# A helical minibinder against NusA

The starting design is a 93-residue helical minibinder that lays its second helix across strands of its target, the probable transcription termination protein NusA from the Asgard group. All structures and outcomes here are computed rather than measured, so read each effect on binding as a prediction.

Target sequence: MWIKLSASGIKLSVEQMKTMRIFEGVTKVSPLDCIIDKKLDRIIFLVKRGTVGMAIGRNGTNIKKLKSIFGKDVDIVENDEEPERLIKNALGPAKVLKVDVVDRKRKGKIAFVKVSRDERGLAIGKDGRNIERARVIAKRHFDIENVIIA

Starting binder: SEEERQRREDEEILRHLAELEDEMREHLRLWGPDGDDGFDANEFRAILQEQEYAAEALNDPELRGRAQRVQRAAQRAFDRRDRDELARIFGLD

Predicted complex (target, then binder):
């Protein structure tokens, strides 16, 4: 397995680099990271701020093509240098009111996310799809050990 | 049913709150009347913040209100560095 660090210092496998090249070819957006989620059978792409719309394409044309090429679901998340904003972006359609990151000495960093009570289900997502996306991204990019919806 | 799911969630949250209180008591024992420097104020503050979020997550409004009042009282006592009040709140011997 070939490992390369991205511009942000994230380790990338050969598989991830190939996947990112396909993404760039289709969308004309150079992704910052790629997470291959075998448990939920999807690929999560992290893109630079302001480029999500280009990556999705008009009427979702790009994301539909990517799903066809990869044969699995594709998620696109907007990057942010602030962990609170990145976690908010990673929770997708749910309206996130607040994110606090708490550093517990023996437990590591934990992110607490406040949503309105009627949006908790959307924030978690079917089979934990949305909360697990936030958890993977938060751990990978900020060493946050858990994300908890309050 | 949704009501049963919420009760099960609240039971789990209450167990978590009890664990946080146990942790706070452990830290308070290190904060002895003789000025023991084993007390980690930054860690204690982090536990209080976790307590705040756990209390807010309770589905039952009465349970939530009670837990929030305990957390707010503990936060005020901690902000004043009132060890004796914290010990009273959490039932430390």
């Amino acid at each position: 397995m070939w490992i390369k660090l991205s511009a942000s210092g994230i380790k990338l496998s050969v598989e991830q680099m190939k996947t990112m090249r396909i993404f760039e070819g289709v969308t004309k957006v150079s992704p910052l990271d790629c997470i291959i989620d075998k448990k939920l059978d999807r690929i999560i792409f992290l893109v630079k701020r302001g480029t999500v719309g280009m990556a999705i394409g008009r009427n979702g044309t790009n994301i539909k093509k990517l799903k066809s090429i990869f044969g699995k679901d594709v998620d696109i998340v907007e990057n942010d240098e602030e962990p609170e904003r990145l976690i908010k972006n990673a929770l997708g359609p749910a309206k996130v009111l607040k994110v606090d990151v708490v550093d517990r000495k023996r437990k590591g960093k934990i992110a607490f996310v406040k949503v309105s009570r009627d949006e908790r289900g959307l924030a978690i997502g079917k089979d934990g799809r949305n909360i697990e996306r936030a958890r993977v991204i938060a751990k990978r990019h900020f060493d946050i050990e858990n994300v908890i919806i309050a | 049913s949704e009501e049963e799911r919420q009760r099960r969630e609240d039971e789990e949250i209450l167990r978590h709150l009890a664990e946080l209180e146990d942790e706070m008591r452990e830290h308070l024992r290190l904060w002895g009347p003789d000025g023991d420097d084993g007390f980690d104020a930054n860690e204690f503050r982090a536990i209080l913040q976790e307590q705040e979020y756990a209390a807010e997550a309770l589905n039952d409004p009465e349970l939530r209100g009670r837990a929030q009042r305990v957390q707010r009282a503990a936060q005020r006592a901690f902000d004043r560095r009132d060890r004796d009040e914290l010990a009273r709140i959490f039932g430390l011997d």

On helix 2, binder Q49 rests against target V102, and binder Y53 against target D100, F112 and A150. To one side, acidic binder residues pair with target R104, K105 and K107. To the other, the binder meets target K114, R117 and R120. Throughout, residues numbered 93 or below are the binder's, and higher numbers are the target's. Each round applies one or more swaps to the working design, meaning the best design so far.

## The middle of helix 2 and its acidic flank

Round 1 combines E9R, L20I and E50K, and the predicted interaction with the target suffers. Beforehand, E9 forms a salt bridge with target R120, L20 grazes R104, and E50 pairs with R104 while lying against F112. The variant cannot be placed reliably, so its contacts are unknown. Putting positive charges where acids faced arginines is a plausible cause, but no swap can be singled out.

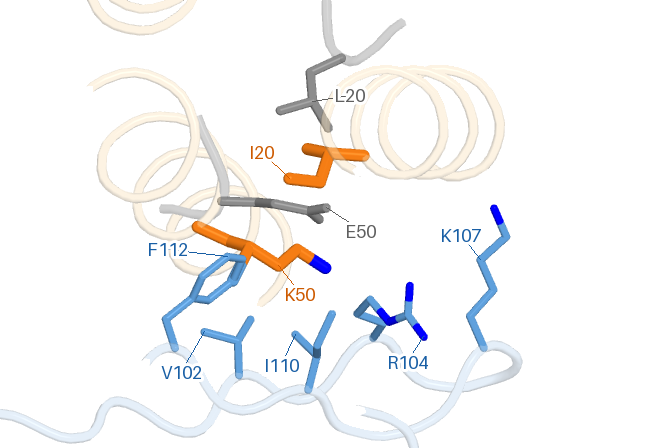
E50K and L20I near target V102, R104, K107 and F112, with old side chains in gray, new ones in orange and target residues in blue. These views use one predicted model apiece and draw its polar contacts as dashes; the text follows the consensus of the predictions, so the two can differ.

Round 2 tries Q49I, which is predicted to bind far more tightly than the working design. Glutamine touches target V102, whereas isoleucine lies against both V102 and D100. Nearby, binder A46 reaches V102, and E52 pairs with K98 while approaching the like-charged D100. Salt bridges from E23 to K107 and from E56 to K114 disappear. A branched, nonpolar side chain probably fits the exposed valine well enough to outweigh these losses. Q49I is carried forward.

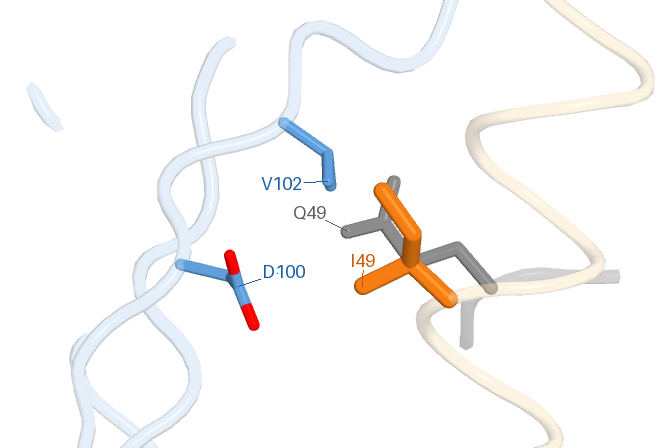
Q49I beside target D100 and V102.

Round 3 makes D40H, I49V and E52D, and computed affinity is far lower. H40 gives up the salt bridge to target K105. V49 keeps the same partners as isoleucine, and D52 still pairs with K98, although each has one carbon fewer. The missing charge pair, thinner packing or both may be responsible.

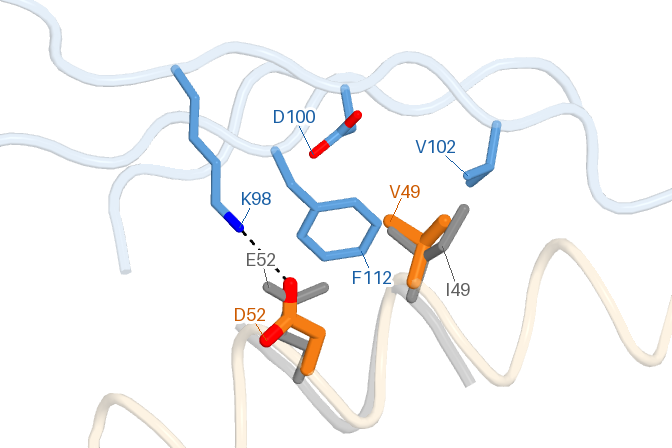
I49V and E52D with target K98, D100, V102 and F112.

Round 4 pairs E43Y with E50Q, and the modelled effect is to reduce binding sharply. Both glutamates form salt bridges with target R104, and E43 also hydrogen-bonds to the backbone of K105. No dependable bound arrangement emerges for the variant. Since both replacements are neutral, the result suggests that this basic patch needs negative charge opposite it.

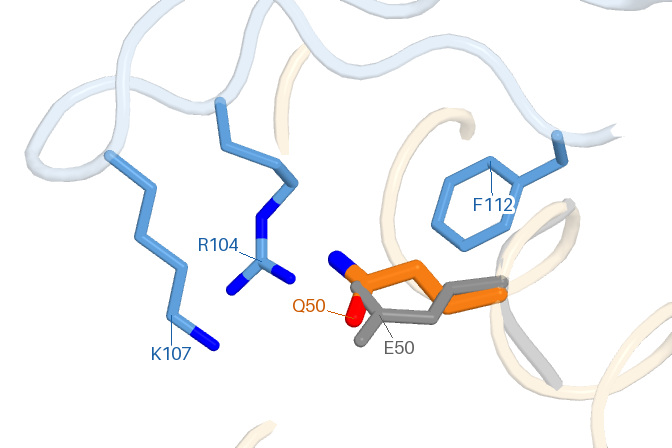
E50Q near target R104, K107 and F112, with the variant laid onto the earlier design's pose.

## The end of helix 2 and the binder's loops

Round 5 introduces L20Y, E56Q and A57M, and the predicted interaction weakens. Y20 finds no lasting partner. Q56 keeps the backbone hydrogen bond to target R117 and adds contact with K114, while M57 sits against A150 as alanine does. Binder A46 shifts from V102 to R104. The bulkier methionine may nudge the helix, but the contacts give no clear explanation.

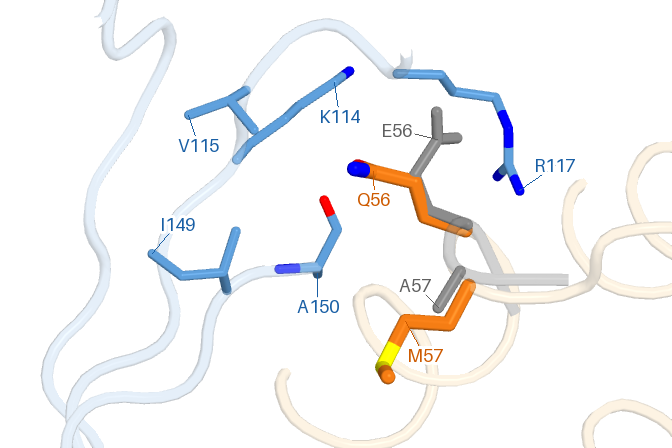
E56Q and A57M near target K114, R117 and A150.

Round 6 tests W31Y with E56R, a variant predicted to be about as tight as the working design. Neither residue at position 31 engages the target steadily. R56 lies against target K114 and A150 and hydrogen-bonds to the backbones of V115 and A150. It also puts positive charge beside K114, and binder E52 loses its salt bridge to K98. Gains and costs may cancel, and the working design stays as it is.

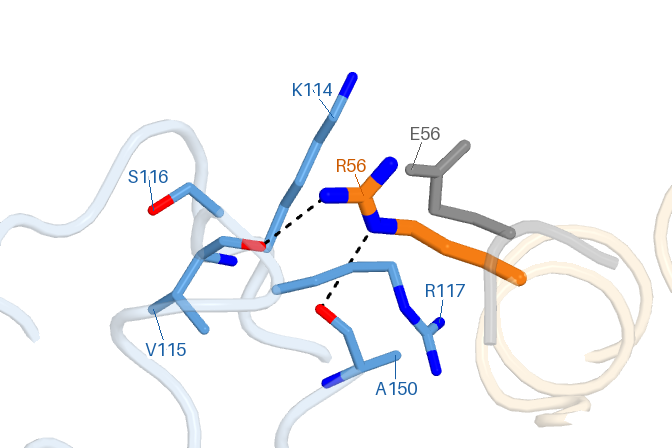
E56R among target K114, V115, R117 and A150.

Round 7 makes D93S, and computed affinity is similar. The binder's terminal residue has no lasting contact with the target as either aspartate or serine, which fits the lack of effect. The swap is not kept.

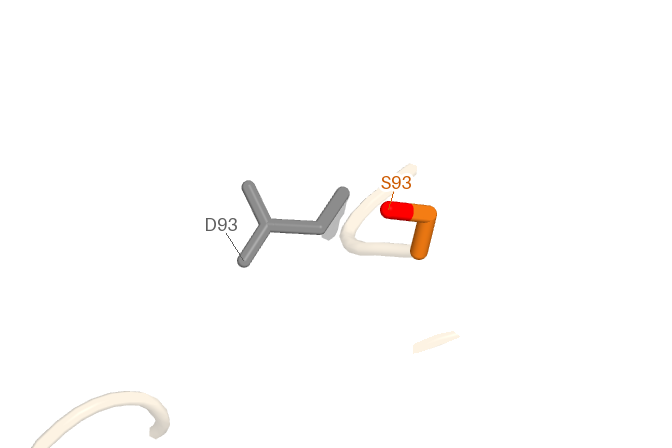
D93S, with no target residue near enough to draw.

## The target's strand face and the K105 loop

Round 8 tries I49H, which greatly reduces predicted binding. Histidine touches target V102 and F112 but leaves D100. Binder A46 also loses V102, and E52 loses K98. A flat, more polar ring seems a poor substitute for isoleucine's branched hydrocarbon, even though it still reaches the surface.

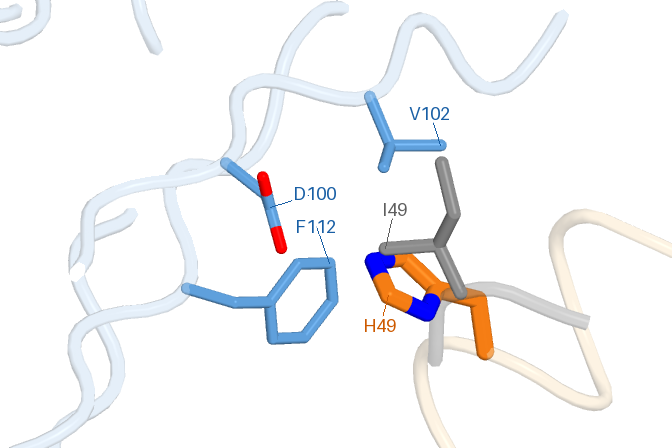
I49H beside target D100, V102 and F112.

Round 9 combines I47L, E56W and A87R, and the predicted interaction benefits. L47 rests on target R104 as isoleucine does, and position 87 remains without a steady partner. W56 keeps the backbone hydrogen bond to R117, adds one to the backbone of V115, and lies against L97, K114 and A150. Binder E52 gains a salt bridge to K114, and Y53 a hydrogen bond to the backbone of D100.

Tryptophan is the likeliest contributor, since it can cover nonpolar surface and donate a hydrogen bond without bringing charge to K114. Its effect is not isolated, however, and all three swaps enter the working design.

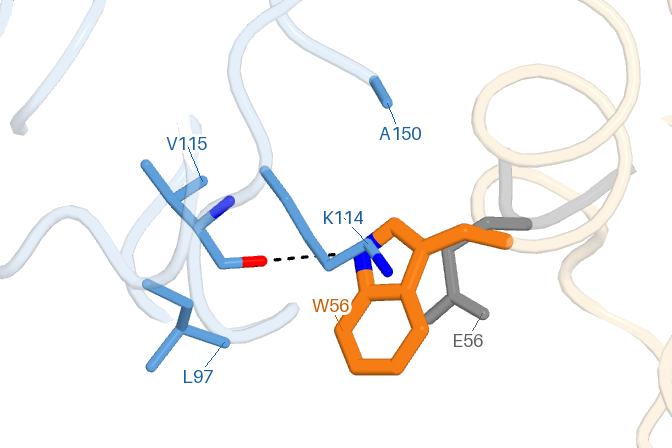
E56W with target L97, K114, V115 and A150.

Round 10 makes H27E and L47I, and the variant is expected to bind more tightly. H27 has no steady target contact, but E27 forms a salt bridge from helix 1 to target K105. Position 47 returns to isoleucine and stays against R104. The added acid suits this basic loop, though the restored isoleucine may also help. Both swaps are kept.

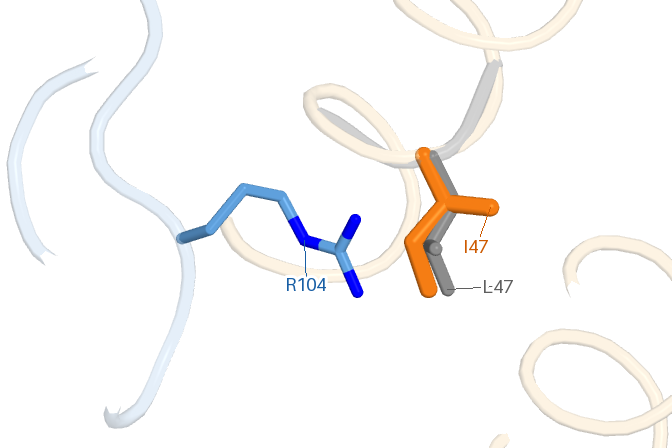
L47I beside target R104.

Round 11 pairs I49D with N59G, and computed affinity is much lower. D49 still touches target V102 but no longer D100, and binder A46 loses V102. G59 gives up asparagine's hydrogen bond to R117. Aspartate is probably ill suited to a site between a nonpolar valine and another acid, although this round alone cannot separate the swaps.

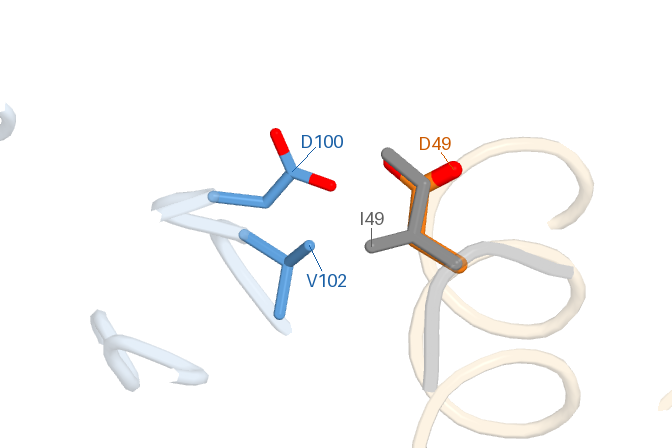
I49D beside target D100 and V102.

## Around target R117 and A150

Round 12 combines Q6E with N59G and does essentially nothing to predicted binding. G59 again only brushes target R117, while position 6, previously without a partner, forms a salt bridge with it. Either the N59 hydrogen bond matters little or the new pair compensates for it. The first reading would point to I49D as the main cost in round 11. Neither swap is adopted.

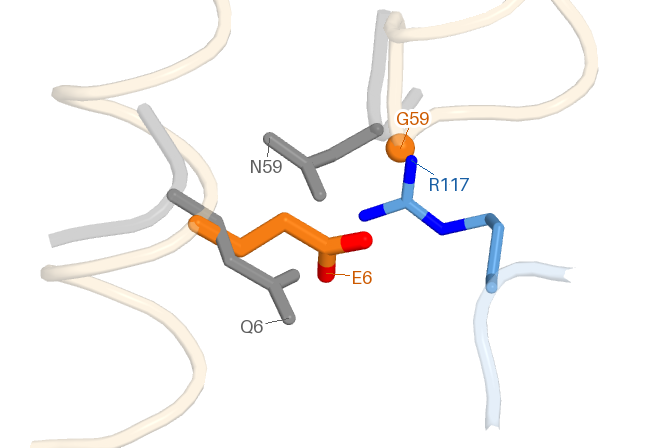
N59G and Q6E near target R117.

Round 13 introduces W56R, A57D and R66E, and the predicted interaction suffers badly. R56 loses tryptophan's contact with target L97 and the backbone hydrogen bond to R117, and it sits near the like-charged K114. D57 places an acid against A150, while position 66 stays off the interface. Binder E52 loses its salt bridges to K98 and K114. Arginine is a tolerable replacement for glutamate in round 6, so the cost here probably lies in removing tryptophan, adding charge at 57, or both.

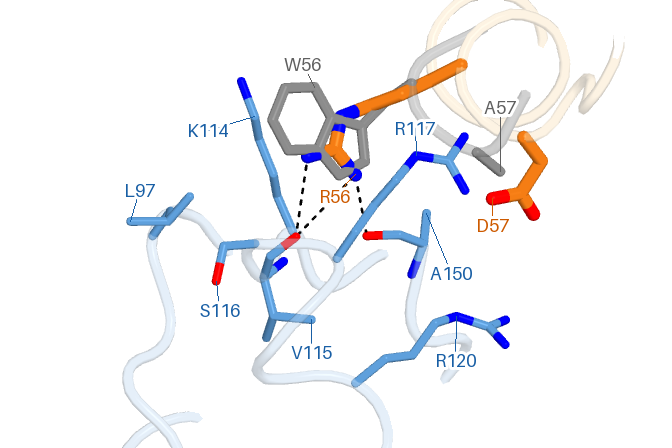
W56R and A57D among target L97, K114, R117 and A150.

Round 14 tests Y53T, predicted to be far looser than the working design. Tyrosine spans target D100, F112, V113, K114 and A150, and hydrogen-bonds to both the side chain and backbone of D100. Threonine retains only F112 and A150, and binder E52 loses K98. Although threonine also has a hydroxyl, it apparently lacks the reach and breadth of the ring.

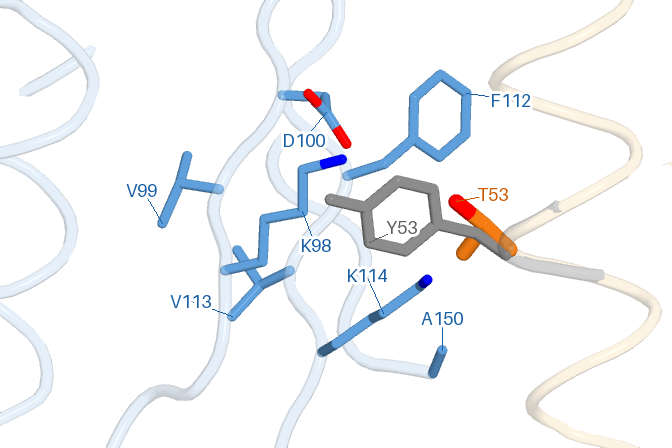
Y53T with target D100, F112, V113, K114 and A150.

## The rim of the interface

Round 15 makes E9R alone, and computed affinity is similar. In this working design E9 only grazes target R120, and R9 has no steady contact. This hints that E50K or L20I caused the loss in round 1, although E9 had a salt bridge to lose in that setting. The swap is not retained.

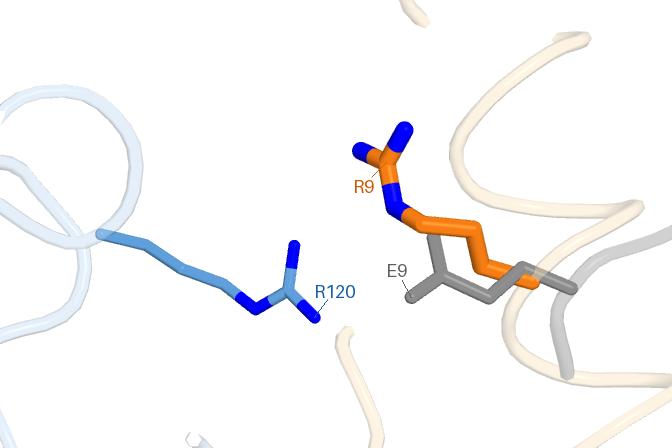
E9R near target R120.

Round 16 tries N42R, which leaves modelled binding essentially unchanged. Although position 42 lies on helix 2, neither side chain engages the target steadily, which probably explains why the added charge is tolerated. The working design keeps N42.

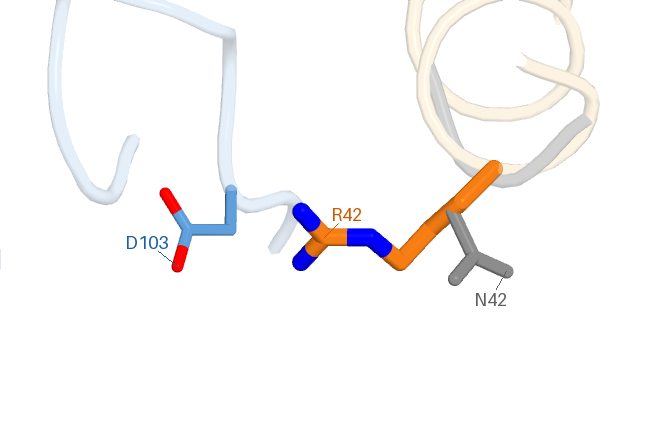
N42R near target D103.

## The whole interface

The best design overall is the one from round 10, which carries H27E, Q49I, E56W and A87R relative to the start. Its interface is modelled with confidence, and it is predicted to bind far better than the starting design.

Final binder: SEEERQRREDEEILRHLAELEDEMREELRLWGPDGDDGFDANEFRAILIEQEYAAWALNDPELRGRAQRVQRAAQRAFDRRDRDELRRIFGLD

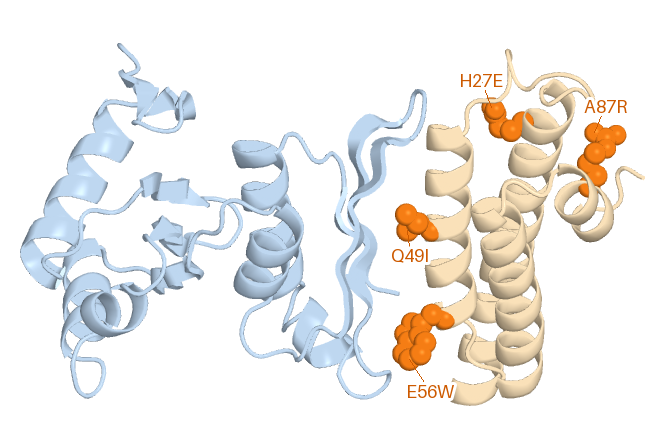
The final complex, with the target in pale blue, the binder in pale orange and side chains that differ from the start as orange spheres.

The predictions favor a helix with a largely nonpolar face against the target's strands: isoleucine at binder position 49 against V102, tyrosine at 53 reaching D100 and F112, and tryptophan at 56 against L97, K114 and A150. Alanines at 46 and 57 and isoleucine at 47 complete that face. The evidence is firmest at 49 and 53, where single swaps have large effects.

Around this core, the predictions favor acids opposite the target's basic residues: E23, E43 and E50 for R104, E27 and D40 for K105, and E52 for K98 and K114. They argue against polar or charged residues at 49 and a short side chain at 53. Combined swaps also caution against neutralizing or reversing the acids facing R104 and K105, and against bulk or charge at 57. Positions with little target contact, such as 9, 42 and 93, tolerate the single swaps tried but offer no predicted gain.